Substitutions in an antibody Fv against a DUF2249 domain-containing protein

The target is a DUF2249 domain-containing protein from Oryzomicrobium, and the sequence shown may be one domain of it.

Target: MKLNLEALDGPVIDARDLEPPEPFVRTMAALDDIGPGQSLHLVLPREPYPLYNALAMNGFTHDTSYSDDGFVVVRIFRK

Starting antibody, VH then VL: VH: EVKLLESGGGLVQPGGSQKLSCAASGFTFSASIMSWVRQAPGKGLEWIGEILAGNGKTNYTPSLKDKFIISRDNAKNTLYLQMSKVRSEDTALYYCARVSKVGIEYWGQGTTLTVSS VL: DIVMTQAAFSNPVTLGTSASISCRSSKSSDDPPLDNEFYWYLQKPGQSPQLLIYQTSKRASGVPDRFSSSGSGTDFTLRISRVEAEDVGVYYCAQLYGDIWTFGGGTKLEIK

Computed backbone of the complex, before any changes:
């Protein structure tokens, strides 16, 4: 099933066309806006393994989905 | 089984243009990041660039950006490398590669481009 | 631009002993952006490169556990225990940083 970005529950940062370090900067800046029970979605061309440690250190966790057309969605939410 | 077959090498005059091809099979080509890597005789590996799945965005080694154009034809399962204004330092073995979640994982055998000196 | 530095040759090793290959990057593995990963590749004589290590220390499928890798910041080491004749070749470190791959110059492993 193809992921539908408009069906994602919560804000979306589509970083597929952004140049580094902009995806990291925007993600970290947006963490303060995630309340309990809310999620932030980050869309990337490949899995951002270094981000996961930074999320954990800031009290967030994630789950990661792969689309059939080769992009990645990381759902970020409070622990 | 993943198969990658490069072609289009051979002898080219300095200042000329050349287009290399890579025929791919054994995986979903349109969902894969594809890459070109070259190796000059007796030298190390040099990453040229990649083309992403989905939107087809390309990334290049900065010093090579204006020299190469990477493209793909998903209907033909084919990756391309267009070169312009070739020089003797472009003499190399050119590898096609498939990028997976673990890195540049699958490599072809390469095609040799020789720029006459 | 990132520079990955390796010695061109390892000290020759005796079969069955250990070898270490060092790599230094001009860009720390701990720095942004999101895609900042470290890798090792082996190119055996007459062959295409093969992936050995990804994410600094994870072995690729089919790679024996006598290959290990560690490091952080700018300094990384590939260690090969119980070196075998089939391990002969050139070892390249590589870094993916900001959607750009950079390879080191390669270190040739020699058996004495």
């Amino acid at each position: 099933m193809k992921l539908n970005l408009e069906a994602l529950d919560g804000p979306v940062i589509d970083a597929r066309d952004l140049e580094p370090p902009e995806p990291f900067v925007r993600t970290m800046a947006a963490l303060d806006d995630i309340g309990p029970g809310q999620s932030l979605h980050l869309v990337l061309p490949r899995e951002p393994y270094p981000l996961y440690n930074a999320l954990a250190m800031n009290g967030f966790t994630h789950d990661t989905s792969y689309s059939d057309d080769g992009f990645v969605v990381v759902r970020i939410f409070r622990k | 089984e993943v198969k990658l077959l490069e072609s289009g090498g051979g002898l080219v005059q300095p200042g000329g243009s050349q287009k290399l091809s890579c025929a791919a099979s054994g995986f979903t080509f349109s969902a894969s990041i594809m890459s070109w890597v070259r190796q000059a005789p007796g030298k190390g590996l040099e990453w040229i660039g990649e083309i992403l799945a989905g939107n087809g965005k390309t990334n290049y080694t900065p010093s090579l950006k204006d020299k190469f154009i990477i493209s793909r034809d998903n209907a033909k399962n084919t990756l391309y490398l267009q070169m312009s204004k070739v020089r003797s330092e472009d003499t190399a073995l050119y590898y096609c590669a498939r990028v997976s979640k673990v890195g540049i994982e699958y490599w072809g055998q390469g095609t040799t481009l020789t720029v006459s000196s | 631009d990132i520079v990955m530095t390796q010695a061109a040759f390892s000290n020759p090793v005796t079969l069955g002993t250990s070898a270490s290959i060092s790599c230094r990057s001009s860009k720390s593995s701990d720095d942004p952006p999101l895609d900042n990963e470290f890798y090792w590749y082996l190119q055996k004589p007459g062959q295409s490169p093969q992936l050995l290590i990804y994410q600094t220390s994870k072995r690729a499928s089919g790679v024996p556990d006598r290959f290990s890798s560690s490091g952080s910041g700018t300094d990384f080491t590939l260690r090969i225990s119980r070196v075998e004749a089939e391990d002969v070749g050139v070892y390249y470190c590589a870094q993916l940083y900001g959607d750009i791959w950079t390879f080191g110059g390669g270190t040739k492993l020699e058996i004495k």

Nothing here has been tested at the bench: the structures and the effects of every substitution are model predictions. Residues are numbered sequentially along each chain.

The first candidate carried VH L52F, in the second heavy-chain loop (CDR-H2). In the parent, the best design so far, L52 packed against P45 of the target. Once L52F was introduced, the interaction between this binder and the target was predicted to strengthen, and the substitution was kept. The modelled F52 lay against both P45 and R46 of the target. A likely reason is size: the broad aromatic ring can cover more of this surface than leucine.

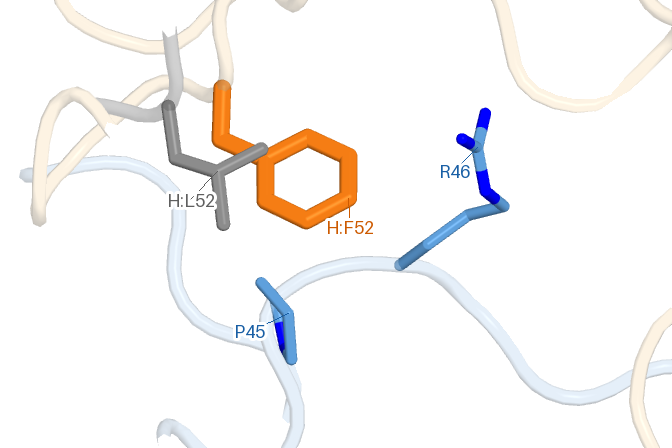
VH L52F, with the old side chain in gray, the new one in orange and target residues P45 and R46 in blue. Each close-up shows one of several predicted models, with close polar atoms joined by dashes; the text counts only contacts that most of the models share.

The next candidate joined VH A53R + K101V. A53, in CDR-H2, had only grazed D69 and F71 of the target, while K101, in CDR-H3, made light contact with the target's E47, Y49 and Y66. The A53R + K101V variant, set against the parent, was predicted to be a far weaker binder of the target, and the parent stood. The model gave no reliable placement for the new side chains, so their contacts are unknown. The bulk of arginine and the loss of lysine's charge may each have cost something, but the pair cannot be separated.

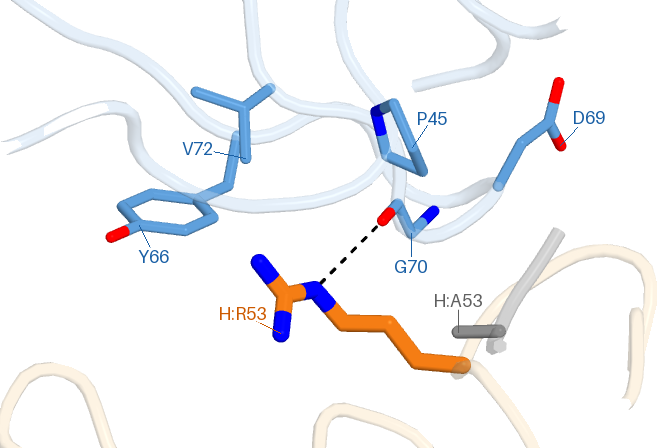
VH A53R, shown near target residues P45, Y66, D69, G70 and V72.

Attention then moved to the light chain with VL D99N, in CDR-L3. D99 had formed a salt bridge with R46 of the target. Carrying D99N, the complex with the target was computed to be more stable than the parent, and N99 was carried forward. The salt bridge gave way to a hydrogen bond with the same arginine, and VH K101 now packed on Y66 of the target. Perhaps a second acid was unnecessary here, since VH E50 already paired with R46.

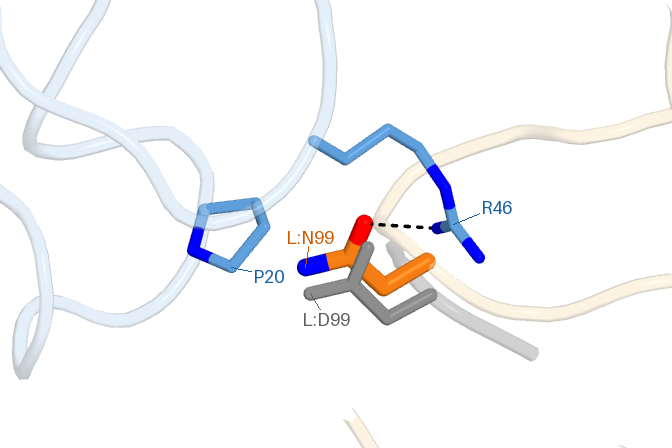
VL D99N, shown with target residues P20 and R46.

The same position was changed again, this time by VL N99I, which replaced the asparagine hydrogen-bonded to the target's R46. Once N99I was introduced, the interaction between this binder and the target was predicted to weaken severely, so N99 stayed. No dependable position was obtained for I99. Isoleucine's side chain is purely hydrocarbon and cannot form a hydrogen bond with the arginine, which probably accounts for at least part of the loss.

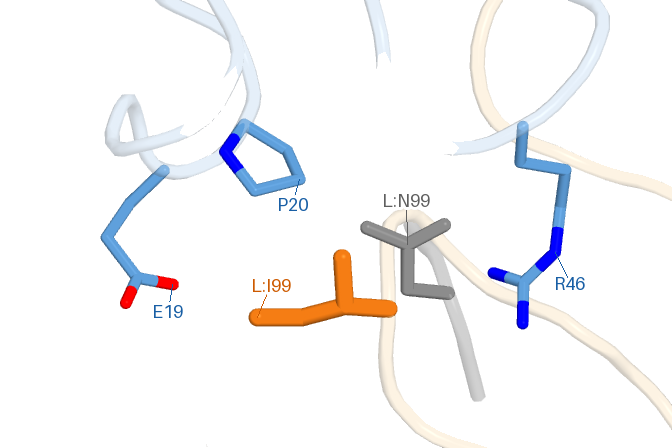
VL N99I, shown with target residues E19, P20 and R46.

VL L96I altered another CDR-L3 residue facing R46 of the target, one that packed against the arginine rather than bonding to it. The L96I variant, set against the parent, was predicted to be a weaker binder of the target, and L96 was retained. I96 still packed on R46, so the listed contacts do not explain the drop. The two side chains are equal in size but branch differently, and that difference in shape may matter.

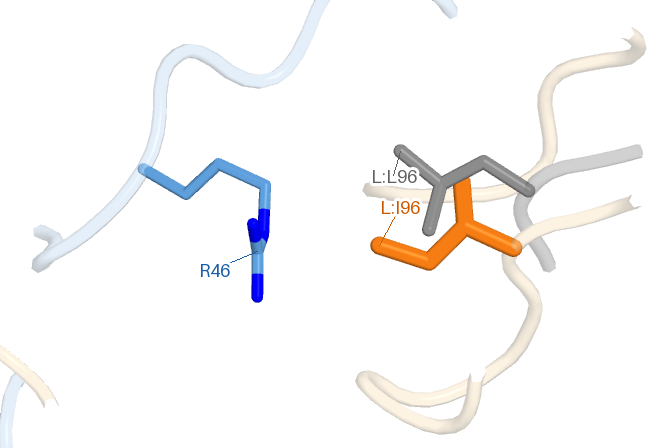
VL L96I, shown with target residue R46.

VH I33L made the reverse exchange in CDR-H1, where I33 also packed on the target's R46. Carrying I33L, the complex with the target was computed to be less stable than the parent, and I33 remained. L33 made only slight contact with P45 and R46 of the target, and the packing of VH K101 on Y66 was lost. Leucine, though no smaller, seems to have the less suitable shape at this spot.

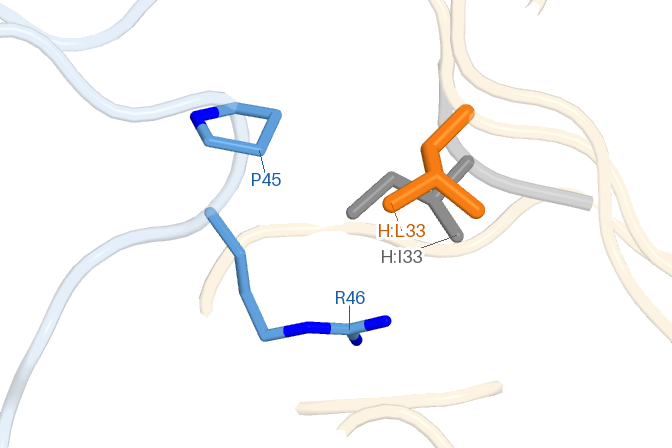
VH I33L, shown with target residues P45 and R46.

A double candidate, VH I33E + E50D, changed two neighbors of the target's R46 together: I33, which packed on it, and E50 in CDR-H2, which formed a salt bridge with it. Once I33E + E50D was introduced, the interaction between this binder and the target was predicted to weaken severely, and the parent was unchanged. The new side chains could not be placed with confidence. E33 gives up a hydrophobic surface, and D50 is shorter than glutamate and may reach the arginine less well; which mattered more is unresolved.

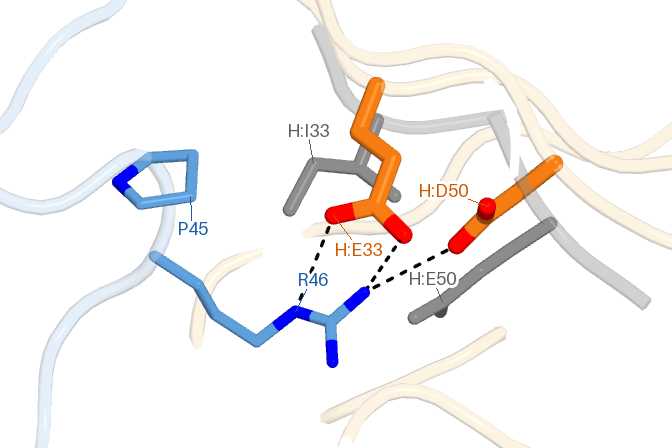
VH I33E + E50D, shown with target residues P45 and R46.

VL S29I + G98E paired a CDR-L1 residue that had no lasting contact with the target and a CDR-L3 glycine that only brushed P20 of the target. The S29I + G98E variant, set against the parent, was predicted to be a stronger binder of the target, and both substitutions were carried forward. E98 now packed on P20, while I29 still made no steady contact. Some VH contacts disappeared, including the hydrogen bond from N55 to the backbone of the target's R16. The side chain that glycine lacked may have helped at P20, but the share of each substitution is unknown.

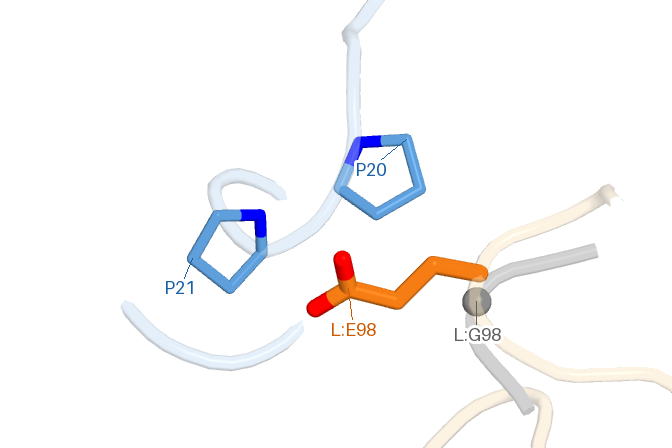
VL G98E, shown with target residues P20 and P21.

VL D35G + N36F changed two adjacent CDR-L1 residues. D35 had lightly touched P20, R46 and P50 of the target, and N36 had skimmed P50. Carrying D35G + N36F, the complex with the target was computed to be more stable than the parent, and both were kept. G35 still grazed P50, but F36 had no steady contact. The neighboring VL L34 gained packing on P50 while losing P23 and P48. These contacts do not clearly explain the gain, nor do they divide it between the two substitutions.

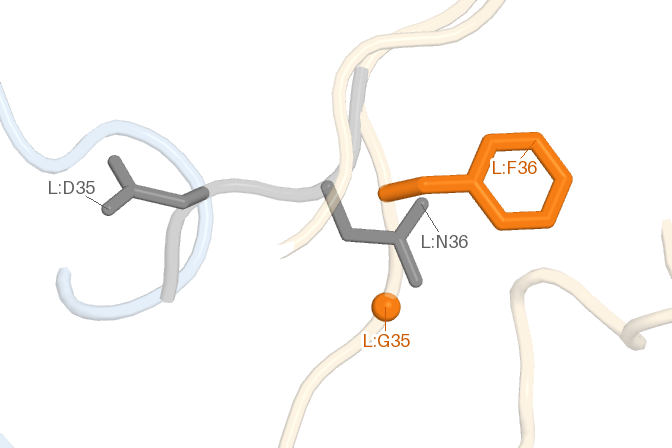
VL D35G + N36F, with the old binder laid onto the new pose and no target residue near enough to be drawn.

VH G54K placed a long, charged side chain in CDR-H2, where G54 had made slight contact with D69 and F71 of the target. Once G54K was introduced, the interaction between this binder and the target was predicted to weaken, and glycine was retained. This happened although K54 packed on both D69 and F71 and VL Q55 gained a hydrogen bond to the target's Y49. The added contacts evidently did not pay for themselves; accommodating a large side chain may be costly here.

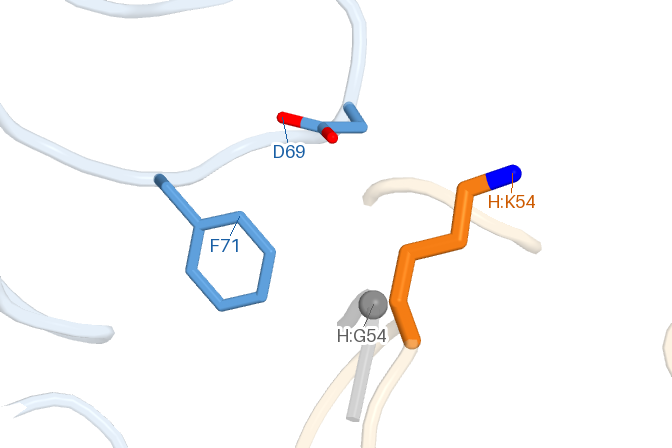
VH G54K, shown with target residues D69 and F71.

VH K101L tested the CDR-H3 lysine on its own, at a time when it packed on Y66 of the target. The K101L variant, set against the parent, was predicted to be a weaker binder of the target, and K101 stayed. L101 kept the packing on Y66, but VH A31 no longer packed on the target's D69. Since leucine preserved the greasy contact, the missing positive charge is a plausible cause, with acidic E47 of the target close by.

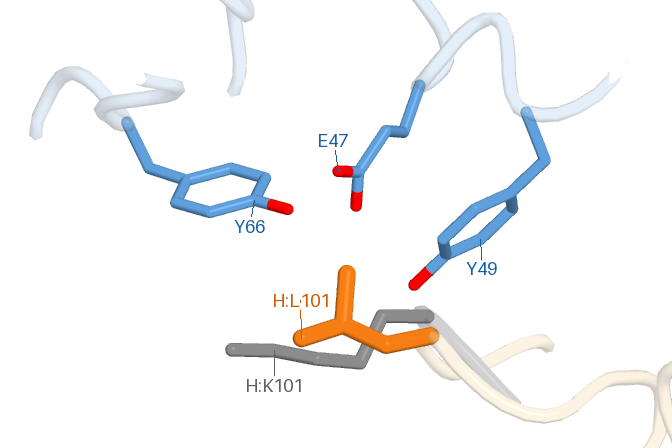
VH K101L, shown with target residues E47, Y49 and Y66.

VL G35V returned to CDR-L1, where the recently introduced G35 only grazed the target's P50. Carrying G35V, the complex with the target was computed to be less stable than the parent, and G35 remained. V35 itself packed on P50, but VL L34 lost that proline and shifted toward P21 of the target, and VH A31 lost D69. The extra bulk probably crowded out its leucine neighbor.

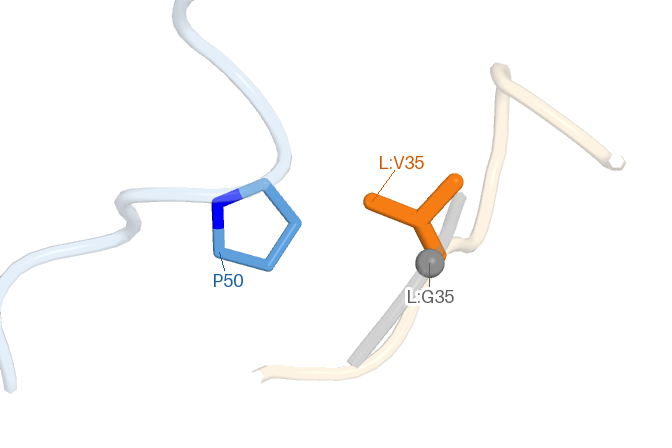
VL G35V, shown with target residue P50.

VL Q55R changed a CDR-L2 residue that packed on Y49 of the target. Once Q55R was introduced, the interaction between this binder and the target was predicted to persist essentially unaltered, and Q55 was kept in the parent. R55 packed on the same tyrosine, and VH N55 gained packing on F71 of the target. Both side chains are long and polar, which may be all this position requires.

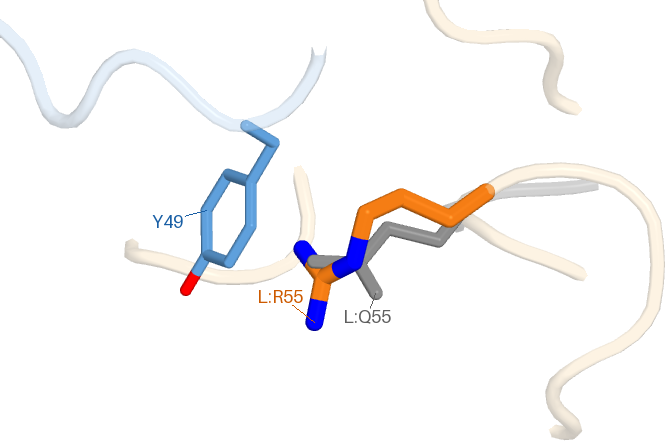
VL Q55R, shown with target residue Y49.

VH F52I + VL L34H changed both chains: F52 packed on the target's P45, and L34 on its F24 and P50. The F52I + L34H variant, set against the parent, was predicted to be a far weaker binder of the target, and the parent stood. The binder settled in a different pose, with I52 lightly touching D9, G10 and Q38 of the target and H34 making no steady contact. Losing an aromatic ring on one side and gaining a polar one among hydrophobic residues on the other could each contribute.

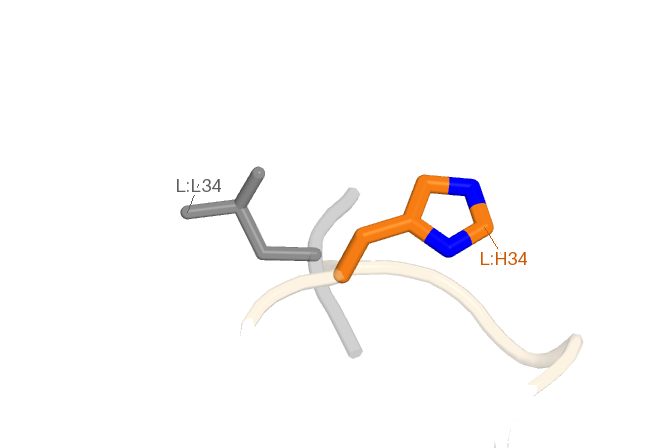
VL L34H, with the old binder laid onto the new pose and no target residue near enough to be drawn.

VL P33A trimmed the residue beside L34 in CDR-L1; P33 packed on F24 of the target. Carrying P33A, the complex with the target was computed to be far less stable than the parent, and P33 was retained. A33 still met F24, but L34 lost its packing on both F24 and P50, and VH A31 lost D69, while VH N55 gained F71. The smaller alanine may fill the space too poorly to keep L34 in place.

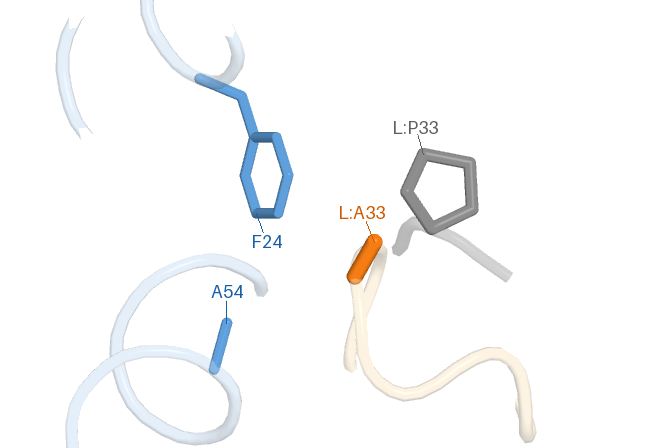
VL P33A, shown with target residues F24 and A54.

VL L96F + N99I combined two CDR-L3 changes at the target's R46, on which L96 packed and to which N99 hydrogen-bonded. Once L96F + N99I was introduced, the interaction between this binder and the target was predicted to weaken severely, and neither was adopted. The new side chains had no trustworthy placement. N99I had been similarly harmful alone in an earlier parent, so the lost hydrogen bond may suffice as a reason, leaving the effect of F96 unknown.

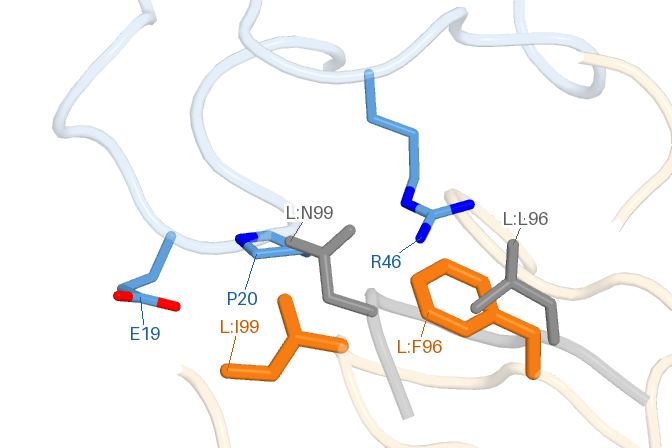
VL L96F + N99I, shown with target residues E19, P20 and R46.

VL E37L + L96Y joined a CDR-L1 residue that packed on Y49 and P50 of the target to the CDR-L3 leucine on R46. The E37L + L96Y variant, set against the parent, was predicted to be a far weaker binder of the target, and the parent was unchanged. Neither new side chain was placed reliably. Removing glutamate's charge and adding tyrosine's bulk are both possible causes, and nothing separates them.

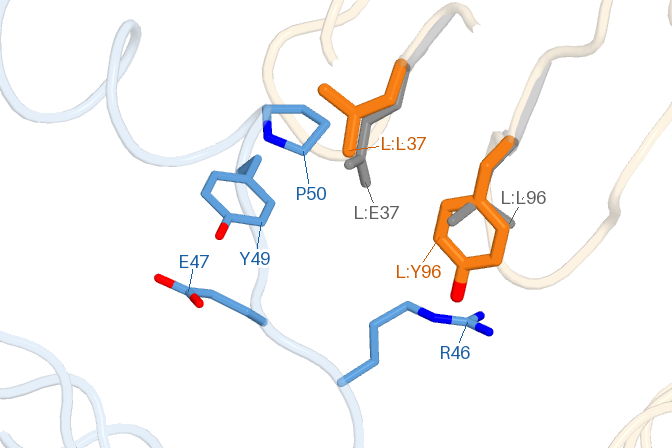
VL E37L + L96Y, laid onto the earlier design's pose with target residues R46, E47, Y49 and P50.

VH G54L put an uncharged side chain at the CDR-H2 glycine, which still only brushed D69 and F71 of the target. Carrying G54L, the complex with the target was computed to be less stable than the parent, and G54 remained. L54 packed on R16 and F71 of the target, yet VH A31 lost D69. As with lysine, more contact did not mean a better prediction, which suggests that size rather than charge is the difficulty.

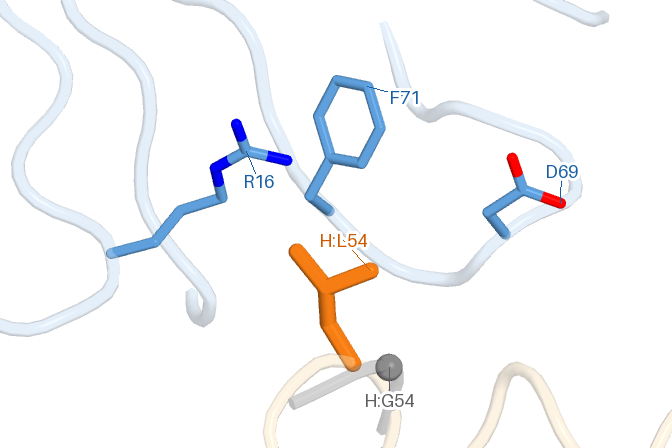
VH G54L, shown with target residues R16, D69 and F71.

The best design overall was the parent that emerged from D35G + N36F. It carried VH L52F and VL S29I, D35G, N36F, G98E and D99N, and was predicted to bind far more strongly than the starting antibody.

Final design, VH then VL: VH: EVKLLESGGGLVQPGGSQKLSCAASGFTFSASIMSWVRQAPGKGLEWIGEIFAGNGKTNYTPSLKDKFIISRDNAKNTLYLQMSKVRSEDTALYYCARVSKVGIEYWGQGTTLTVSS VL: DIVMTQAAFSNPVTLGTSASISCRSSKSIDDPPLGFEFYWYLQKPGQSPQLLIYQTSKRASGVPDRFSSSGSGTDFTLRISRVEAEDVGVYYCAQLYENIWTFGGGTKLEIK

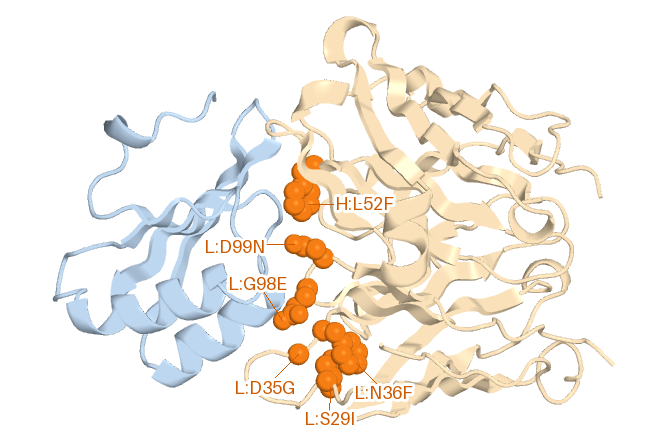
The whole final complex, with the target in pale blue, the binder in pale orange and the side chains that differ from the start as orange spheres.

The predictions favor a binder organized around R46 of the target. VH E50 supplies a negative charge, VL N99 a neutral hydrogen-bonding group, and VH I33 and VL L96 hydrophobic packing. At 99, asparagine was favored over aspartate, and isoleucine should be avoided. At 33 and 96, even exchanging leucine and isoleucine was unfavorable; aromatic residues at 96 were tried only in combinations. The shorter acid at 50 was likewise never isolated.

Beside R46, the target's P45 favors an aromatic side chain at VH 52. Its F24 and P50 appear to want the hydrophobic pair VL P33 and L34, with a small residue at VL 35; the case for L34 rests on a double change. VH K101 should keep its positive charge near Y66 and E47 of the target, and VH 54 should stay glycine. VL 55 tolerates either glutamine or arginine against Y49. VL E98 may help at P20, though it arrived together with S29I. VH K57, in a salt bridge with the target's E19, and VH A31, against D69, were never varied, so keeping them is the cautious choice. Above all, additional contact is no guarantee of a better predicted binder.